Researcher: A tryptophan stands out at this site, on a helix near the start of the target, a DUF1311 domain-containing protein from Pseudomonadota. The binder is a 78-residue minibinder.

The target sequence is MRVDGMRAGLLCAALVTGWPATAAESAGDYGGSLSRVYLAHQRLLAVRDACDRAFPAQAKANEKAYAAWRARHKALLAELDARVAMMIRGSSKDEKDYMRNIGKYEGTILEYRNGERDDLLAQPRDGMEQGCADYRSYLTGSGSDFTKEYADELRELRKRKLPQE

The starting design is MFKLFNLSKKRRKKVEFKFMLQQLESQINVMDSLIEKIKKKKKDGDGDDDEIEDLEKELIDVLVSFVKTLINMYKEFR

Backbone model:
């Protein structure tokens, strides 16, 4: 249950200067950190979808490169899903509200992914073909390791423990 | 990072804003729970002063976190 008067009081308290910088540094970055890593994966899905549609003859190669990448990131992707669920449950009043919020979340992510795909498909075809080849090279290269690329974000997320496995 | 990966900053920022709002809502619920715990322990008299103090420190920490999230959102999305 949220209290509107509590929100107003908390905002007034926000005017207090001198709060510890250490608490400020870790504060408020969890949602942003989760979003950055989670949406990075959604962009990989959007690129694959766009590339498969624009160059169907390459679809098997795209699938193979992504599947290998996904297999290497299986644990990370499961962790991201669990952290989203934890955040949505923490902001939900009961199980019915949770299921509604999950549905809204899934719709938001689908709209994001479809929008990214459509923007990619609007690109000039010559640049798109090279970009799709670069996508496959990225997925198979050492630079595609999200645990290294998003190490700072993952460190922030892991300050908060997940519920039991 | 390959060329196609980061085409739309605007769409990404819109979804990031929603994630940060979700975090804020979760923090409000945590603060509400802490406030109710503190009230009950003071009313019942079975919580010792150190336990109540620890809960009050936790509440302040969550409040500071909430405020910093609001400031970051203002800086990023104004």
């Amino acid at each position: 249950m949220r209290v509107d008067g509590m929100r107003a009081g908390l905002l007034c308290a926000a005017l207090v200067t001198g709060w510890p910088a250490t608490a400020a540094e870790s504060a408020g970055d969890y949602g942003g950190s989760l979003s950055r890593v989670y949406l990075a994966h959604q962009r990989l899905l959007a690129v694959r979808d766009a590339c498969d549609r624009a160059f169907p003859a390459q679809a098997k190669a795209n699938e193979k490169a992504y599947a290998a990448w996904r297999a290497r990131h299986k644990a990370l992707l499961a962790e991201l899903d669990a952290r989203v669920a934890m955040m949505i449950r923490g902001s939900s009043k009961d199980e019915k509200d949770y299921m509604r919020n999950i549905g809204k979340y899934e719709g938001t992510i689908l709209e994001y992914r479809n929008g990214e795909r459509d923007d990619l498909l609007a690109q000039p075809r010559d640049g798109m073909e090279q970009g799709c080849a670069d996508y496959r090279s990225y997925l198979t290269g050492s630079g595609s390791d999200f645990t290294k690329e998003y190490a700072d974000e993952l460190r922030e997320l892991r300050k908060r423990k997940l519920p039991q496995e | 990072m390959f060329k196609l990966f980061n085409l739309s900053k605007k769409r990404r920022k819109k979804v990031e804003f929603k994630f940060m709002l979700q975090q804020l809502e979760s923090q409000i619920n945590v603060m509400d729970s802490l406030i109710e715990k503190i009230k009950k322990k003071k009313k019942d008299g079975d919580g010792d002063d150190d336990e109540i103090e620890d809960l009050e420190k936790e509440l302040i920490d969550v409040l500071v976190s909430f405020v910093k999230t609001l400031i970051n959102m203002y800086k990023e999305f104004r």

Modeller: That is the target's Trp19. The binder meets the target with an N-terminal loop and two helices. Every structure and outcome here comes from computer models, not from measurement.

Researcher: What about Val15Ile/Gln23Met/Leu63Ile? On the first helix, Val15 rests against the target's Leu39, Thr108 and Tyr112, and Gln23 hydrogen-bonds to its Gly31 backbone. Leu63, on the second, touches target Leu10.

Modeller: The variant ranks worse than the starting design, which remains the incumbent. Ile15 loses target Thr108, Met23 trades the hydrogen bond for contact with target Met87, and Ile63 loses its partner. The binder also shifts, so no single change can be blamed.

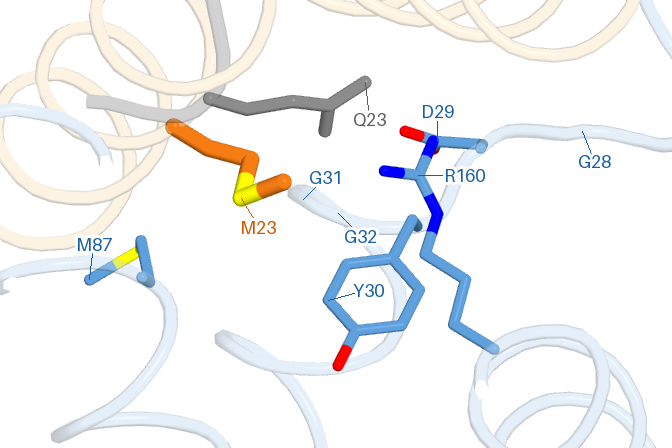
Gln23Met near target Tyr30, Gly31 and Met87, with the old side chain gray, the new one orange and target residues blue. Throughout, dashed lines are the polar contacts of just the one model drawn; the description keeps to bonds found in a majority of the models.

Researcher: And Gln27Glu? Gln27, on the first helix, has no lasting contact with the target.

Modeller: Predicted affinity is higher, and this becomes the incumbent. Glu27 forms a salt bridge with target Arg160. Glutamate is about the size of glutamine, so the added negative charge probably explains the gain.

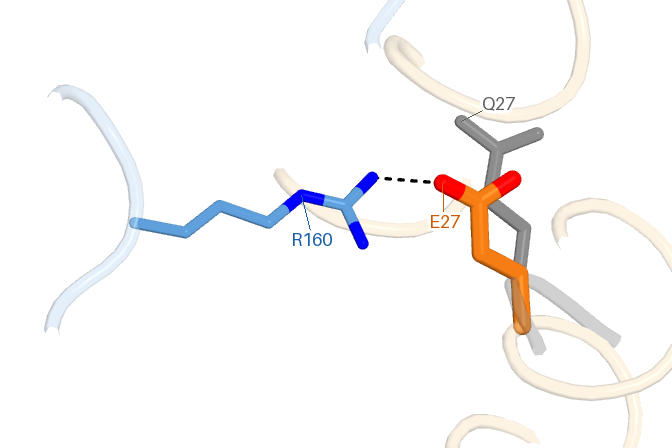
Gln27Glu beside target Arg160.

Researcher: How does Gln23Pro/Leu63Met/Val67Phe fare? In the incumbent, Gln23 hydrogen-bonds to the backbone of target Tyr30 and Gly31, while Leu63 and Val67 make no steady contact.

Modeller: It ranks far worse. Pro23 sits against target Trp19, Ala27 and Met87, and the other new residues find no partner. The binder moves, and the salt bridge to target Arg160 breaks. Proline lacks the backbone hydrogen a helix needs, which makes it the likeliest cause, though it is not tested alone.

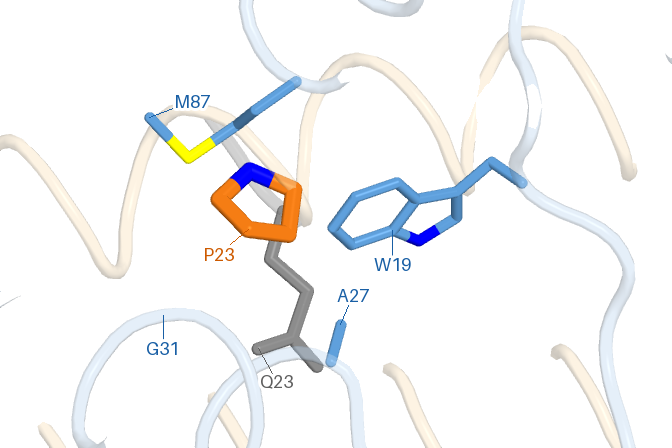
Gln23Pro near target Trp19, Ala27, Gly31 and Met87, with the old binder laid onto the new pose.

Researcher: Lys42, far along the first helix, only grazes target Val3 and Asp4. What does Lys42Glu do?

Modeller: Predicted affinity is essentially unchanged, and the incumbent stays. Glu42 has no stable contact, so the position seems too peripheral for its charge to matter.

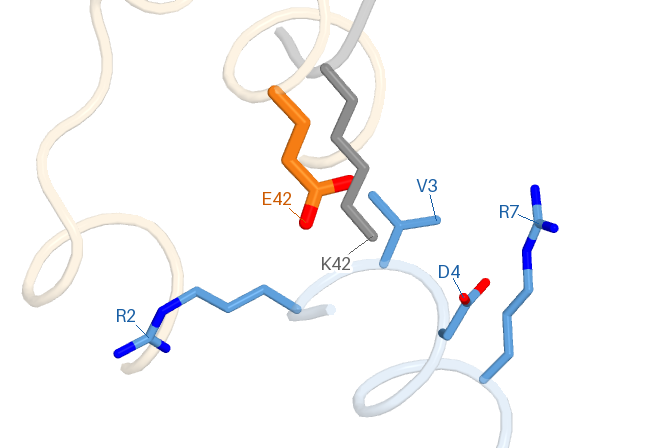
Lys42Glu near target Arg2, Val3, Asp4 and Arg7.

Researcher: Take Phe5Leu/Ser8Tyr. Phe5, in the loop, nestles among target Val47, Leu120, Met128, Gly131 and Cys132. Ser8, on the first helix, has a backbone hydrogen bond with target Glu116.

Modeller: The pair is predicted to diminish binding. Leu5 merely brushes target Arg43 and Tyr138, and Tyr8 hardly reaches target Glu116 and Asp119. The pose moves, and binder Met1 leaves target Tyr138. Lost hydrophobic packing may contribute, but so may the bulk at position 8.

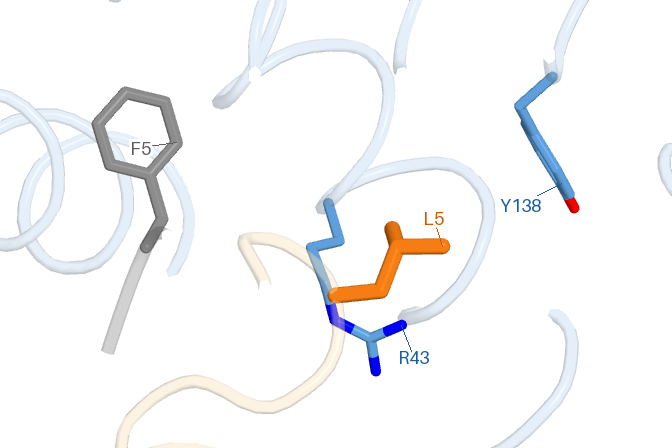
Phe5Leu near target Arg43 and Tyr138, with the old binder laid onto the new pose.

Researcher: What happens with Arg11Lys/Lys18Ala, both on the first helix? Arg11 lies along target Tyr112, hydrogen-bonds to the Gly115 backbone and forms salt bridges with Glu116 and Asp119. Lys18 skims target Thr108.

Modeller: This variant ranks worse. Lys11 keeps the bridge to target Asp119 but loses Glu116 and the hydrogen bond, and Ala18 touches nothing steadily. Arginine's broad, flat tip can engage several partners at once, which lysine's single amine probably cannot match here.

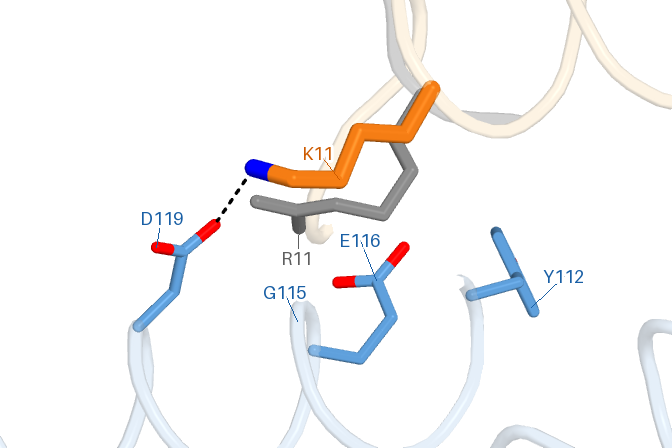
Arg11Lys with target Tyr112, Gly115, Glu116 and Asp119.

Researcher: And Leu63Phe, where the leucine has no regular partner on the target?

Modeller: It ranks about level with the incumbent and is not kept. The ring only just reaches target Ala14, apparently too lightly to count.

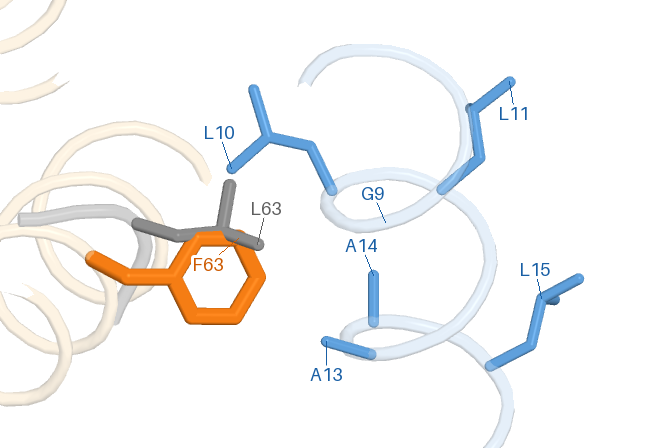
Leu63Phe near target Leu10, Leu11, Ala14 and Leu15.

Researcher: Consider Lys39Ser/Ile60Val, one change on each helix. Neither old residue holds on to the target in the incumbent.

Modeller: Predicted binding stays much the same, as does the incumbent. The shorter side chains make no steady contact either, so there is probably little to gain or lose.

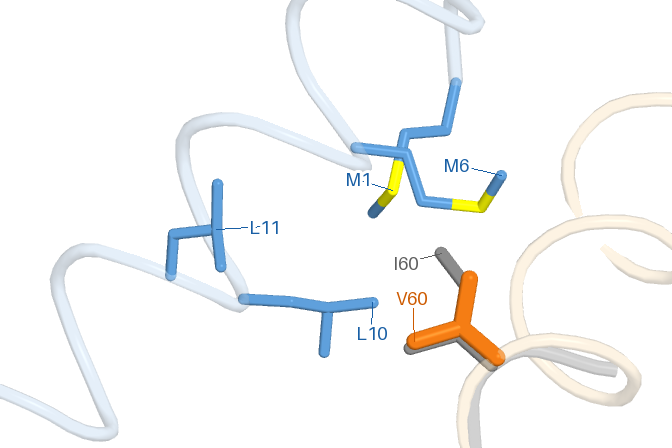
Ile60Val near target Met1, Met6, Leu10 and Leu11.

Researcher: What of Phe5Ser/Glu25Gln/Val67Ile? Phe5 occupies the hydrophobic patch around target Val47 and Met128, Glu25 leans on target Ser91, and Val67 has no steady contact.

Modeller: These are predicted to boost binding, and all three enter the incumbent. Ser5 scarcely touches target Asp119, Gln25 stays on Ser91, and Ile67 reaches the target's Trp19. The pose shifts, with binder Phe2 leaving target Tyr135 and Tyr138 for Cys51 and Leu120. Phe2 seems to take over the patch, so position 5 need not supply the ring. No change can be credited alone.

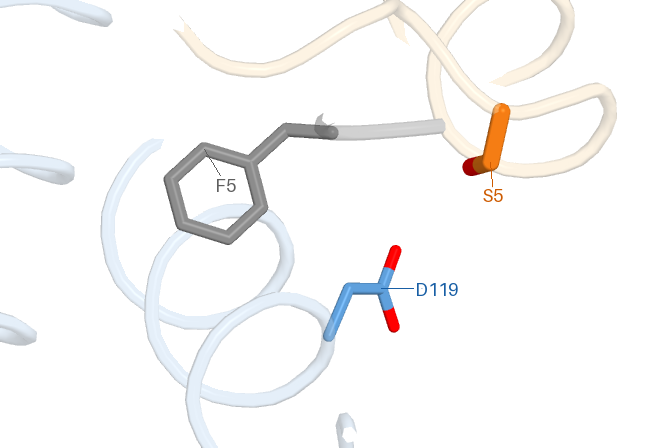
Phe5Ser near target Asp119, with the old binder laid onto the new pose.

Researcher: How about Gln22Met/Ser26Val, on the first helix? Gln22 touches target Met87 and Ile88 and hydrogen-bonds to Ser91. Ser26 sits against target Gly90 and Ser91.

Modeller: The variant ranks better and takes over as incumbent. Met22 keeps only target Met87, while Val26 adds the target's Trp19 and Met87 to the old contacts. Binder Lys68 also gains hydrogen bonds to the backbone of target Ala24 and Ser26. Nonpolar side chains plausibly suit this greasy surface well enough to offset the lost bond, though the two changes are not separated.

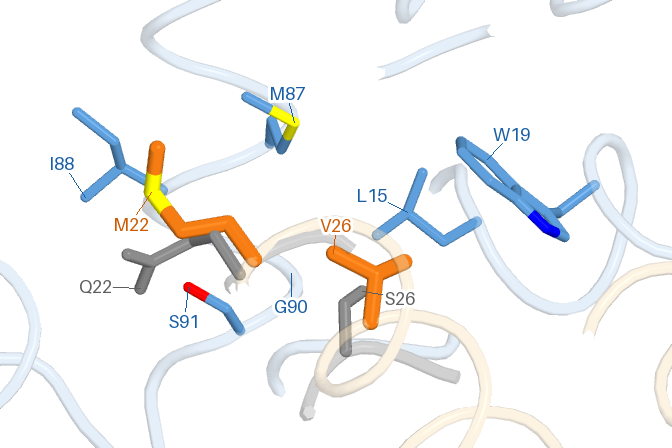
Ser26Val and Gln22Met near target Trp19, Met87, Gly90 and Ser91, with the old binder laid onto the new pose.

Researcher: Arg12, on the first helix, lies against target Leu39 and Tyr112, close to the like charge of target Arg43. What does Arg12Ser do?

Modeller: Predicted affinity is lower. Ser12 retains only target Tyr112, and binder Met1 comes away from target Leu44, Tyr135 and Tyr138. The long side chain's packing may be worth more than any repulsion costs.

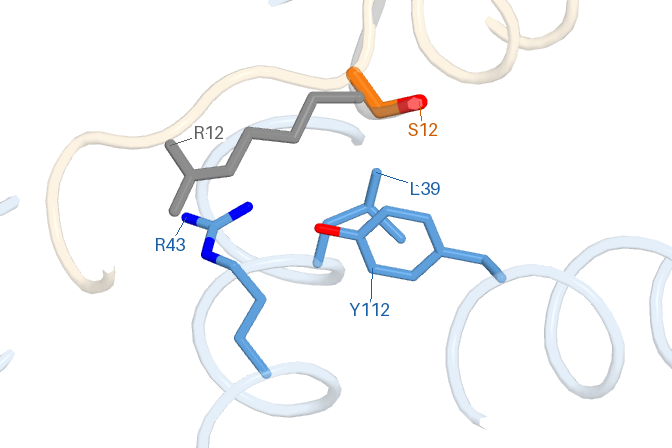
Arg12Ser with target Leu39, Arg43 and Tyr112.

Researcher: And Lys18Ala by itself, removing that faint touch on target Thr108?

Modeller: It ranks about the same, so the incumbent keeps lysine. Ala18 makes no steady contact. This points to Arg11Lys as the costly half of the earlier pair, although the binder has changed since.

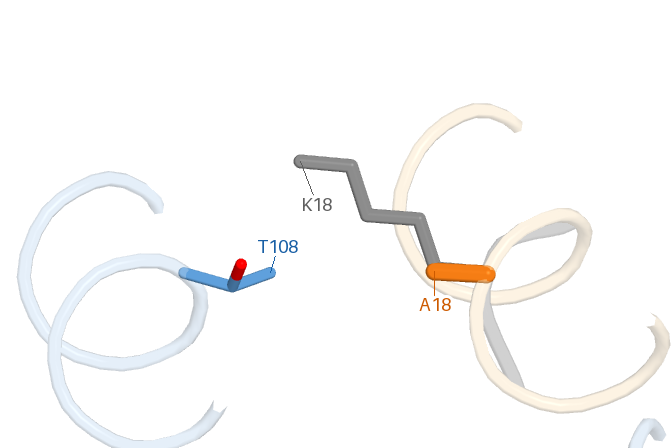
Lys18Ala near target Thr108.

Researcher: What about Arg11Val/Phe19Val? Arg11 bridges target Glu116 and Asp119. The binder's Phe19, in the first helix, sits among target Gly31, Leu34, Ser35, Met87 and Tyr105.

Modeller: Predicted affinity is much lower. Val11 touches only target Tyr112, with no salt bridges, and Val19 reaches only target Gly31 and Ser35. Valine is uncharged and short, so both a charged anchor and a hydrophobic one probably fail, in unknown shares.

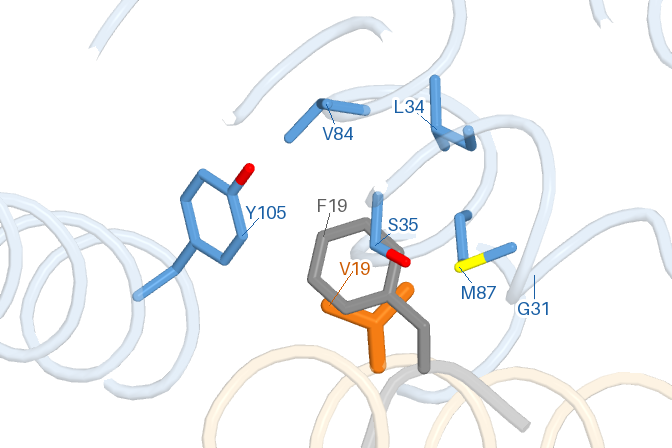
Phe19Val among target Gly31, Leu34, Ser35, Val84, Met87 and Tyr105.

Researcher: Take Phe2Gln/Phe19Tyr/Gln23Tyr. Phe2 now fills the patch that includes target Val47, Cys51, Leu120 and Met128. Phe19 has the contacts just described, and Gln23 bonds to the backbone of target Tyr30 and Gly31.

Modeller: Together they are predicted to diminish binding. Gln2 makes no lasting contact, and the pose shifts. Tyr19 keeps its neighbours and adds a hydrogen bond to target Tyr105, while Tyr23 swaps the backbone bonds for one to target Arg160. The emptied hydrophobic patch is the most plausible cause, but it is not isolated.

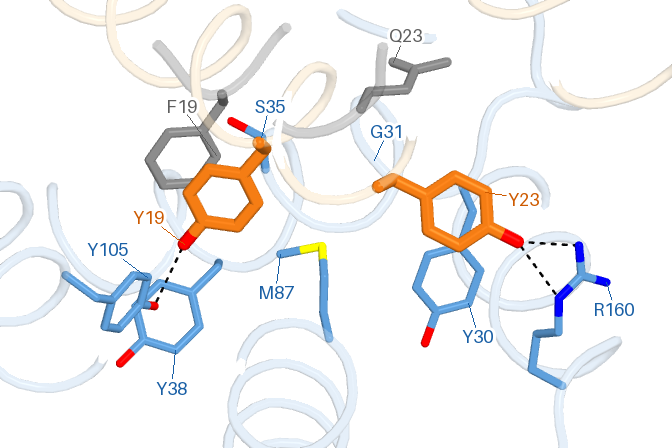
Phe19Tyr and Gln23Tyr near target Tyr30, Gly31, Met87, Tyr105 and Arg160.

Researcher: What does Lys18Tyr do, given the lysine's slight contact with target Thr108?

Modeller: The ranking hardly moves, and the incumbent stands. Tyr18 lies against target Lys104, Tyr105 and Thr108 and hydrogen-bonds to the Tyr105 backbone. The contacts do not explain why this brings no gain.

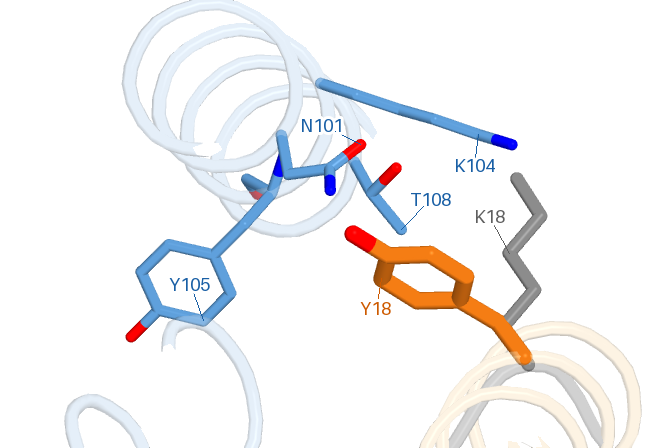
Lys18Tyr near target Asn101, Lys104, Tyr105 and Thr108.

Researcher: And Met20Leu/Gln23Leu? Met20, on the first helix, grazes target Gly31 and Gly32, and Gln23 still has its backbone hydrogen bonds.

Modeller: Predicted affinity is about equal, so neither is kept. Leu20 rests on target Gly28 and Gly31. Leu23 gives up the hydrogen bonds but packs against the target's Trp19, Tyr30 and Met87. New packing may compensate, which suggests those bonds are replaceable.

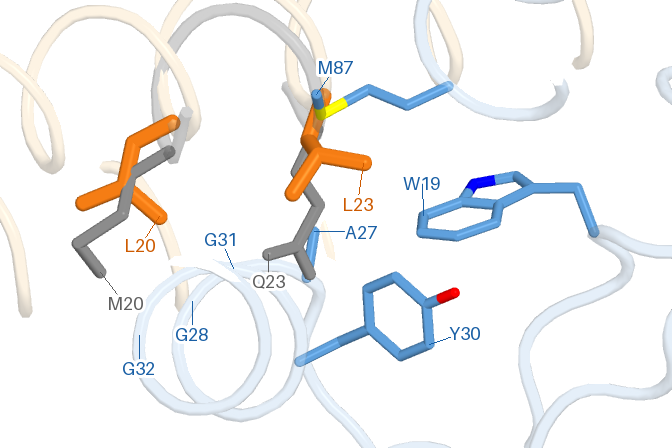
Gln23Leu and Met20Leu near target Trp19, Gly28, Tyr30, Gly31 and Met87.

Researcher: Which design comes out on top?

Modeller: The incumbent, carrying Phe5Ser/Gln22Met/Glu25Gln/Ser26Val/Gln27Glu/Val67Ile. It ranks far better than the start and its modelled interface is confident, though real binding is unknown.

Its sequence is MFKLSNLSKKRRKKVEFKFMLMQLQVEINVMDSLIEKIKKKKKDGDGDDDEIEDLEKELIDVLVSFIKTLINMYKEFR

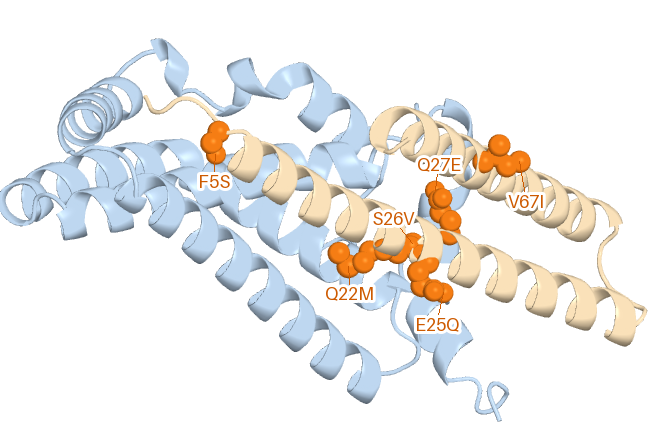
The final complex, with the target pale blue, the binder pale orange and side chains that differ from the start as orange spheres.

Researcher: So what does this target want from a binder?

Modeller: The predictions favor hydrophobic anchors supported by well-placed charges. The binder's loop needs a large nonpolar side chain, here Phe2, in the patch around target Val47, Leu120 and Met128. Along the first helix, they favor Arg11 against target Glu116 and Asp119, a long side chain at 12 over target Leu39, and an aromatic ring at 19 between target Leu34, Met87 and Tyr105. Nonpolar residues at 22 and 26 appear to suit the surface around target Met87 and Trp19, and an acid at 27 pairs with target Arg160. Position 23 takes glutamine, or leucine alongside Leu20.

The predictions argue against shortening residues 11, 12 or 19, leaving the loop's patch empty, or putting proline in the first helix, though most of that evidence comes from combined changes. The substitutions tried at binder positions 18, 39, 42 and 60, and phenylalanine at 63, offer no predicted gain.